A helical minibinder against thiamine diphosphokinase

The target was thiamine diphosphokinase from Actinomycetota: METNRWAIVLAGGDAVRPELAHRIPSDAYVVAADSGLAQAQMLGIPVDAVIGDFDSADPTLVDMARESGAAIHEHPTDKDATDLELALRHAVDAGYERILLVGGTGGRLDHFLANALVLASAELAPRDIEWLVGDSRLMVVRRHVDIHGSPGDLVTLLAVGGPAVGVATEGLKWPLHGASLATGSTQGVSNELTGDHAIVELEAGTLLVIHTLLRSEV

The starting design was an 89-residue minibinder: MSKKEKLKKAADAYMELIANYGVTGNKEGLEEKVEKASEGYSEEEKENIDFFKFQVYRLMKAPSEKRKNKAKQAYLYLKLNLKKQVKKL

This is the structural model for those sequences.
Amino acid sequence: METNRWAIVLAGGDAVRPELAHRIPSDAYVVAADSGLAQAQMLGIPVDAVIGDFDSADPTLVDMARESGAAIHEHPTDKDATDLELALRHAVDAGYERILLVGGTGGRLDHFLANALVLASAELAPRDIEWLVGDSRLMVVRRHVDIHGSPGDLVTLLAVGGPAVGVATEGLKWPLHGASLATGSTQGVSNELTGDHAIVELEAGTLLVIHTLLRSEV
Amino acid sequence: MSKKEKLKKAADAYMELIANYGVTGNKEGLEEKVEKASEGYSEEEKENIDFFKFQVYRLMKAPSEKRKNKAKQAYLYLKLNLKKQVKKL
Repeated sequence: METNRWAIVLAGGDAVRPELAHRIPSDAYVVAADSGLAQAQMLGIPVDAVIGDFDSADPTLVDMARESGAAIHEHPTDKDATDLELALRHAVDAGYERILLVGGTGGRLDHFLANALVLASAELAPRDIEWLVGDSRLMVVRRHVDIHGSPGDLVTLLAVGGPAVGVATEGLKWPLHGASLATGSTQGVSNELTGDHAIVELEAGTLLVIHTLLRSEV
Repeated sequence: MSKKEKLKKAADAYMELIANYGVTGNKEGLEEKVEKASEGYSEEEKENIDFFKFQVYRLMKAPSEKRKNKAKQAYLYLKLNLKKQVKKL
């Protein structure tokens, strides 16, 4: 079984930019979480599955997906997990080791924070997890990540779920050499790429690594 | 021809191409026909078309019911998006 393919999870919220369609692998397995089906329609991306209680999903889009052969997984409203959690679990159960979240932003601070924490949960380890948010890419890092960009791009390191131990970086303006980053530490905030490539590694724990493209007006 | 009429004509052309392929199974010249049907679209509309064209290309290389269904879904999304854009004009 080929495990290099991405599972794409589309979540609701503010409409994503149409240009994001170019960043989604064309052979990806695509799961829409409830109202995330509207993102799929807007981006023109066919879905393989739709998951949720469908209290906010457009019933016309759900019917279209069903008629097109997508798997429809309807869950009761008294479930213990959010639609996003259920969609992520679906991708895990289908054997995907690479998961990209698109959407899931807008209005509510609590939903944004909950989504970021869900992505970092131990249940998803050791998978490659990424979230595209505006000009930022959030990566869940447990061992190693390569960052490709331009000099001056912002790179923020946040420890979640406990301390990140043995943190070492290359290609950043303020390097770390086996450092320990506690949860809540701001030591890793607003670091910068010095060239077109950086490496972040750690021996234990979990980092949220957030790469933000810098405006090129320098 | 108005932009509304151009968009409707392009959508009809894509529907006709997919329907003909589904009936006949004939791949001959289909790639060129898909490219020609897309020439009336704006750059933003071409982003939606590129994903649809990829689904058609995959279907042509290795036909399957799953690939046929994904191509149909992508087409339906393209048609819906074009109708919304026509209404804004």

All structures and outcomes here were computed predictions, and real binding may differ.

The site centred on the target loop from G44 to D48, which offered nonpolar surface and exposed backbone, flanked by helices bearing Q41, M64 and S68. The binder met it with its third and fourth helices, gathering its F51, Q55, K70, Q73 and A74 around target P46. Each mutant was made from, and compared with, the running best binder.

The first mutant, K70→Y with Q73→K, came out behind in the prediction. Both original residues had touched target P46, with K70 forming a salt bridge to target D48 and Q73 a hydrogen bond to the backbone of target V47. The mutant could not be placed reliably, so the cause remained unclear.

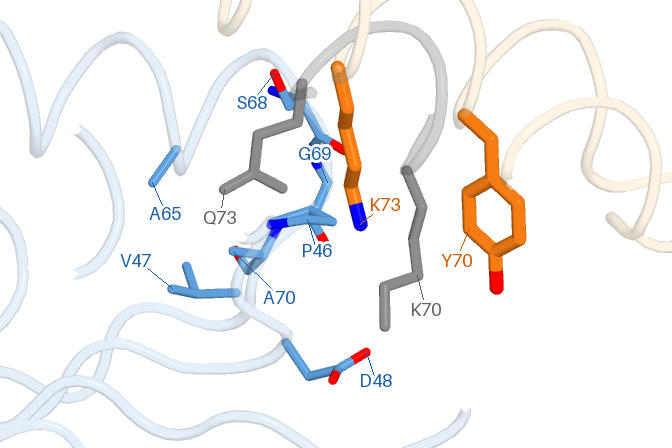
K70→Y and Q73→K are overlaid on the earlier pose near target P46, V47 and D48, with old side chains gray, new ones orange and target residues blue. The close-ups each come from a single predicted structure, whose polar contacts are dashed; the text follows the consensus of the predictions, so the two can differ.

N48→I with L80→K was predicted to be deleterious. Binder N48 had only grazed target M42 and L43, while binder L80 had rested against target Q41. A charge may have suited that spot less than leucine did, but no dependable pose supported this reading.

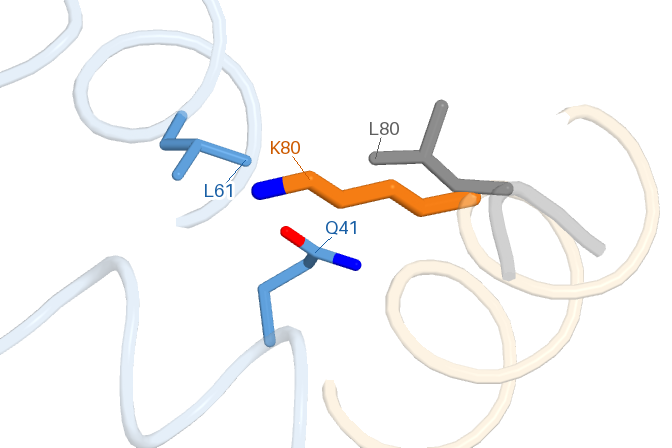
L80→K is overlaid on the earlier pose beside target Q41 and L61.

F51→T with Y77→L was predicted to be neutral and was not kept. Threonine touched target G44 and I45, where phenylalanine had covered I45 and P46. Leucine lost the tyrosine's contact with target A40 but retained Q41, G44, I45 and M64. Smaller side chains apparently covered enough of this patch in the starting pose.

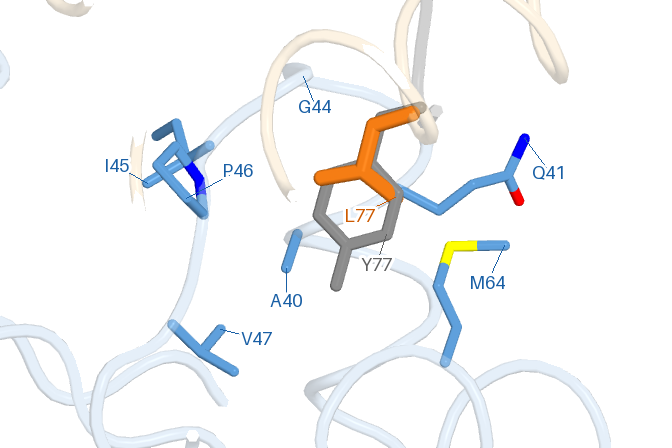
Y77→L is shown among target A40, Q41, G44, I45 and M64.

The mutant carrying F54→T and N81→L fell behind in the prediction. It gave up a ring that had lain against target S26 and an amide that had hydrogen-bonded to the side chain and backbone of target Q41. Leucine's side chain cannot make such bonds, but with the pose uncertain, neither loss could be singled out.

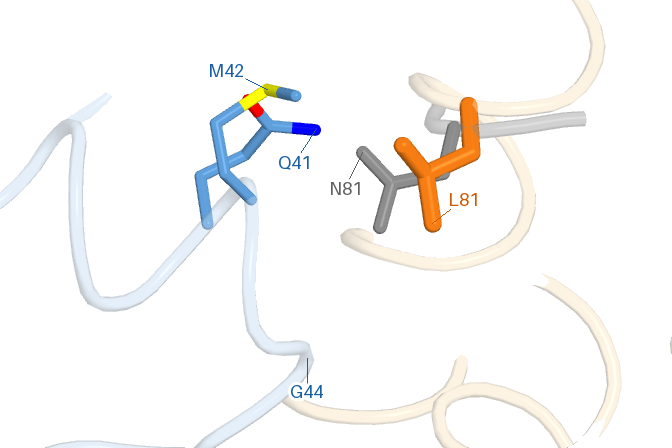
N81→L is shown beside target Q41, M42 and G44.

N48→Q with K70→F came out far ahead in the prediction and became the running best. Binder Q48 made no lasting target contact, while F70 gave up the salt bridge and lay against target P46 and D48. The binder also shifted: its F51 left target I45 and P46 for L43, its F54 reached target A21 and H22, and its Q55 left target P46. Aromatic rings pair well with proline, which could explain the gain, although neither mutation was tested alone.

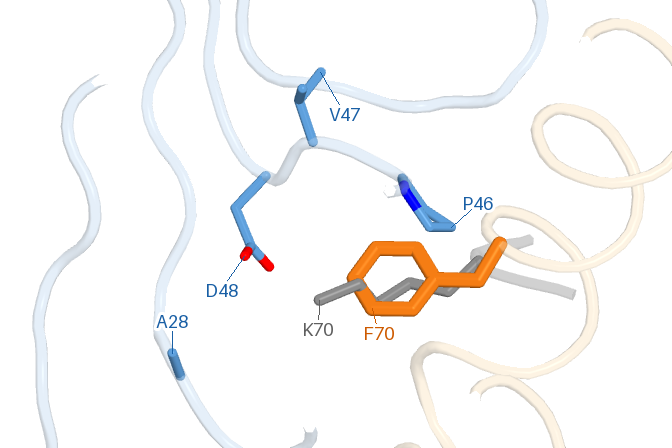
K70→F is shown with target A28, P46, V47 and D48.

F54→Y with Q55→R was predicted to be beneficial, and both were carried forward. Binder Y54 kept contact with target H22 but not A21. R55 touched target G44, as the glutamine had, and added a hydrogen bond to the backbone of target L43. Arginine's long reach toward a backbone carbonyl may have helped, though the tyrosine's share was unknown.

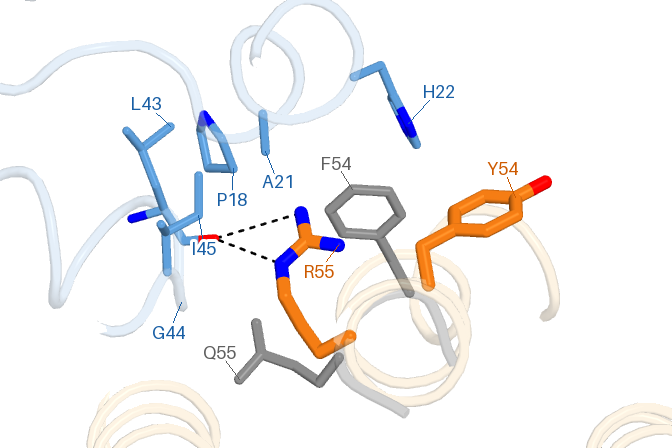
F54→Y and Q55→R are shown near target A21, H22, L43 and G44.

With R58→V and L80→M, the binder was predicted to bind much more weakly. Its R58 had hydrogen-bonded to the backbone of target I24 and P25 and lain along S26 and I45, whereas valine reached only S26. Binder M80 added contacts with target L61 and M64, and binder D50 and N81 gained hydrogen bonds to target H22 and Q41, respectively. Losing the arginine probably outweighed these additions.

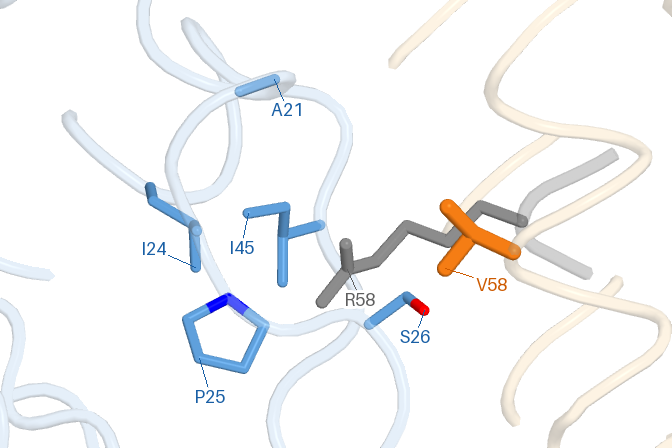
R58→V is shown with target I24, P25, S26 and I45.

Y54→I with R58→K finished far behind in the prediction. Isoleucine still touched target H22. Lysine bonded to the target backbone at A21 and I24, but lost the bond to P25 and the packing against S26 and I45. Positive charge alone seemed insufficient, perhaps because arginine's flat end can both bond and pack, although losing the tyrosine ring may also have hurt.

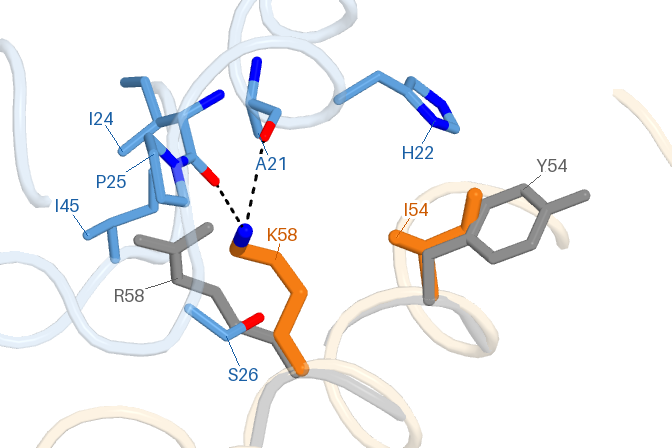
Y54→I and R58→K are shown near target A21, H22, I24, P25 and S26.

V34→I with L76→K was predicted to bind more tightly and became the running best. Binder position 34, in the second helix, had no persistent target contact before or after. K76 preserved the leucine's contact with target M64 while adding a salt bridge to target E67 and a hydrogen bond to S68. Lysine's nonpolar stem and charged tip plausibly suited this mixed surface, though an internal effect of I34 could not be excluded.

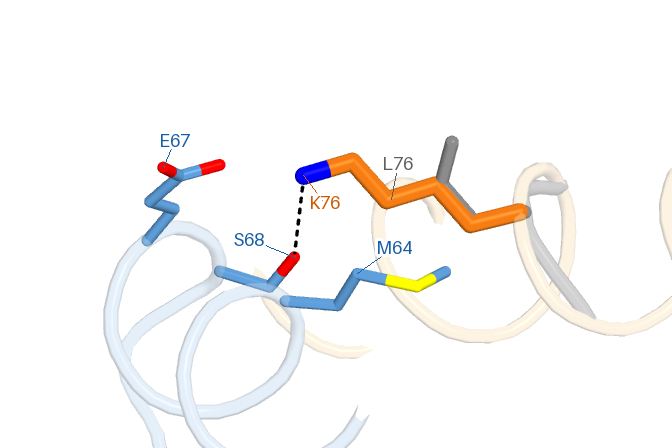
L76→K is shown beside target M64, E67 and S68.

R58→E with N81→L was predicted to be strongly deleterious, and no reliable pose emerged. Glutamate could not replace the arginine's hydrogen bonds to the backbone of target I24 and P25, and its negative charge would probably be unwelcome near carbonyl oxygens. Leucine also removed the amide that had bonded to the backbone of target Q41.

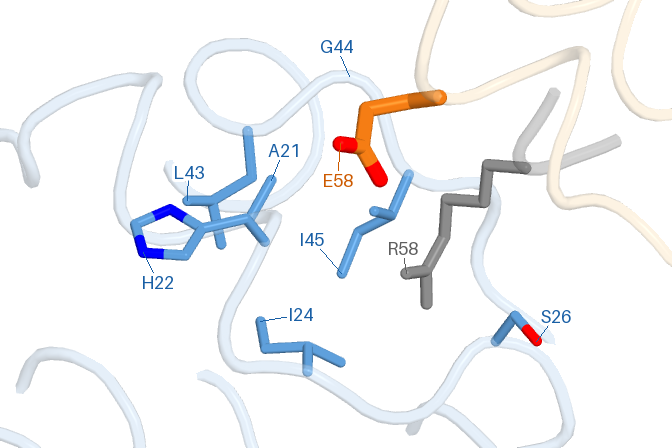
R58→E is shown near target I24, S26 and I45.

The prediction put R55→L with A74→Y behind the running best. Binder L55 touched target G44 but lost the backbone bond to L43, while Y74 pressed against target P46, which alanine had only brushed. Nearby, binder Y54 picked up a bond to the backbone of target L43, and binder R58 lost its bond to target P25. The extra bulk may have disturbed its neighbours, or simply failed to repay the loss of R55.

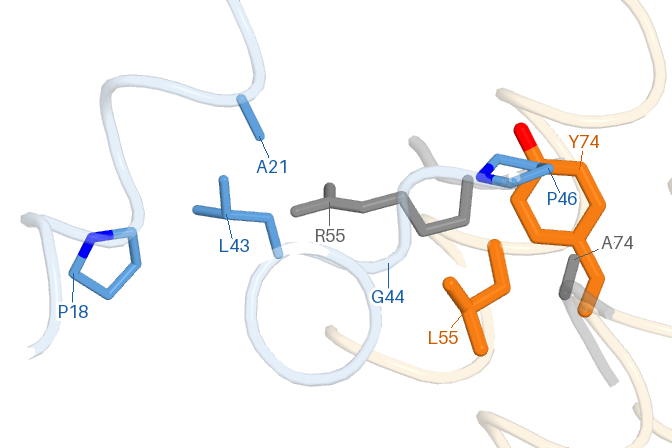
R55→L and A74→Y are shown with target L43, G44 and P46.

Weaker binding was predicted for F51→R with K61→R. Binder F51 had spanned target P18 and L43, but arginine there touched only P18, and binder R55 moved its backbone bond from target L43 to M42. Either residue at binder position 61 contacted target S26, so poorer coverage of the nonpolar patch seemed the likelier cause.

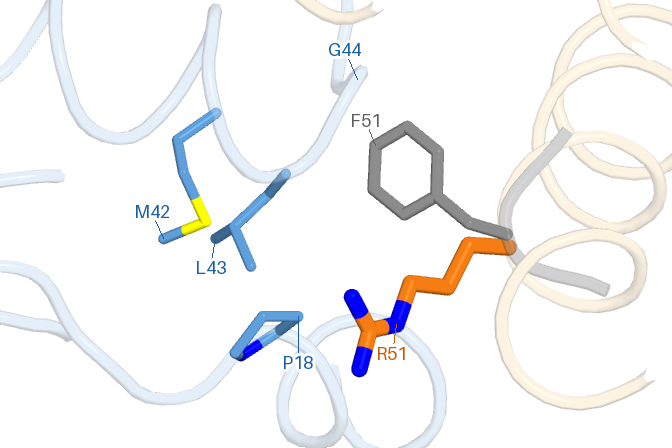
F51→R is shown beside target P18, M42 and L43.

K66→R with K76→Q came out behind in the prediction. Binder R66 kept the lysine's salt bridge to target D48 and added a bond to the backbone of target A28. Binder Q76 still touched target M64 but lost the links to E67 and S68. This was consistent with a useful role for lysine at 76, without isolating it.

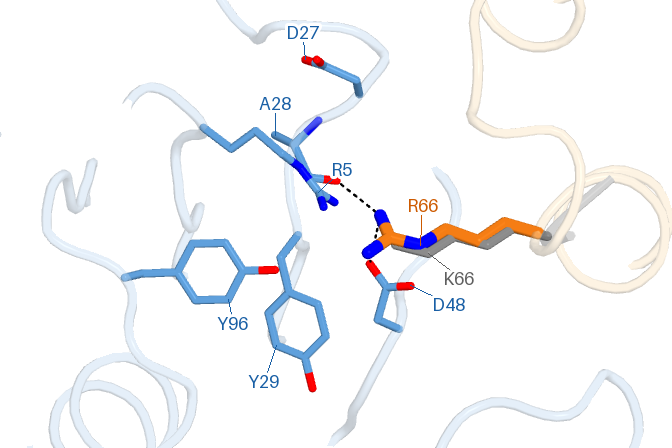
K66→R is shown near target R5, A28 and D48.

F51→I with K72→L was predicted to be deleterious. Binder L72 touched target S68 as the lysine had, although binder K76 lost its hydrogen bond there. Isoleucine, like arginine before it, reached target P18 but not L43, and binder R55 again switched to the backbone of target M42. In this pose, position 51 appeared to need a ring's breadth as well as nonpolar character.

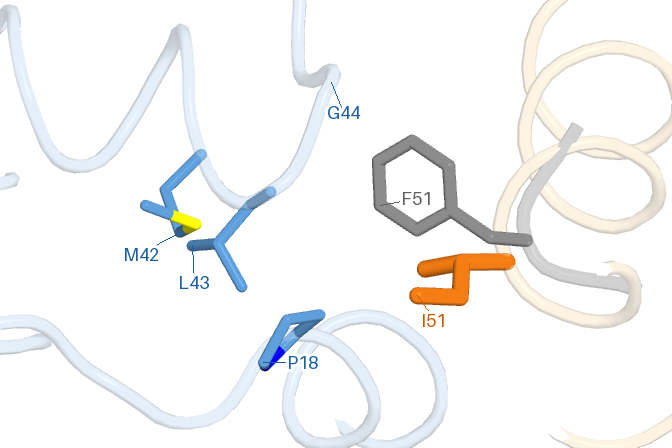
F51→I is shown with target P18, M42 and L43.

R55→M with R58→V was predicted to bind far more weakly. The arginines' bonds to the target backbone at L43, I24 and P25 vanished, and the binder adopted a different pose, with M55 against target M64 and V58 against target P46 and M64. Those directional bonds had probably helped to orient the third helix.

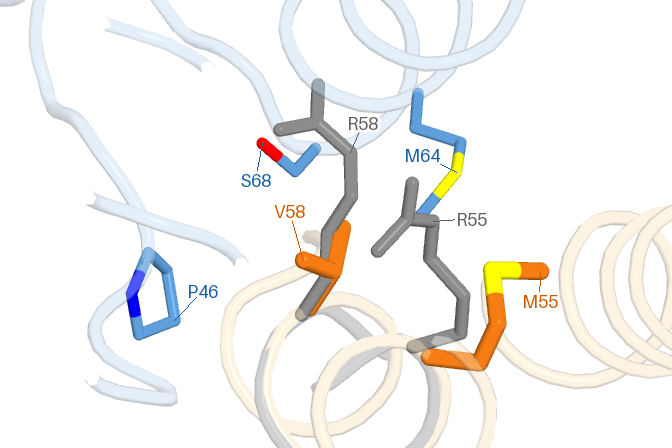
R55→M and R58→V are shown near target P46, M64 and S68, with the old binder overlaid on the new pose.

The best design overall, far ahead of the start in the prediction, carried V34→I, N48→Q, F54→Y, Q55→R, K70→F and L76→K: MSKKEKLKKAADAYMELIANYGVTGNKEGLEEKIEKASEGYSEEEKEQIDFFKYRVYRLMKAPSEKRKNFAKQAYKYLKLNLKKQVKKL

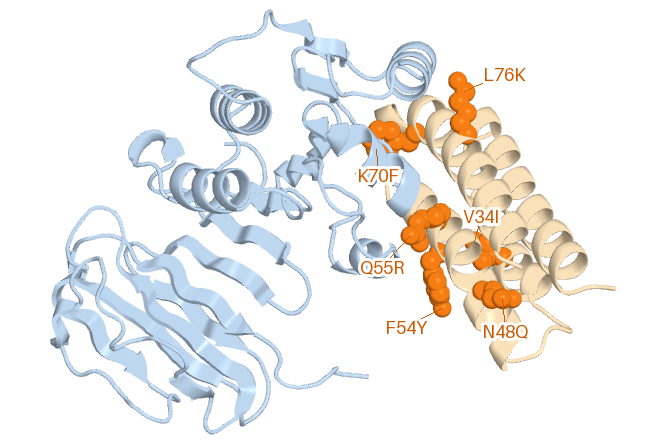
The final complex is shown with the target pale blue, the binder pale orange and side chains that differ from the start as orange spheres.

On the binder's third helix, the predictions favored arginines directed at exposed target backbone: R55 toward L43 and, above all, R58 toward I24 and P25. Every mutant that replaced R58 fell far behind, though each carried a second mutation. Once the pose had shifted, they also favored phenylalanine at 51 across target P18 and L43.

On the fourth helix, they favored phenylalanine at 70 against target P46 and lysine at 76 across target M64, E67 and S68. The confidently modelled final interface also retained the amides of binder Q73 and N81, bonded to the target backbone at V47 and Q41, and packing by binder Y77 and L80 around target Q41. As far as paired mutations could show, the changes to avoid were replacing backbone-bonding side chains with nonpolar or acidic ones, treating lysine as equivalent to arginine at 58, and putting charge at 51 or 80.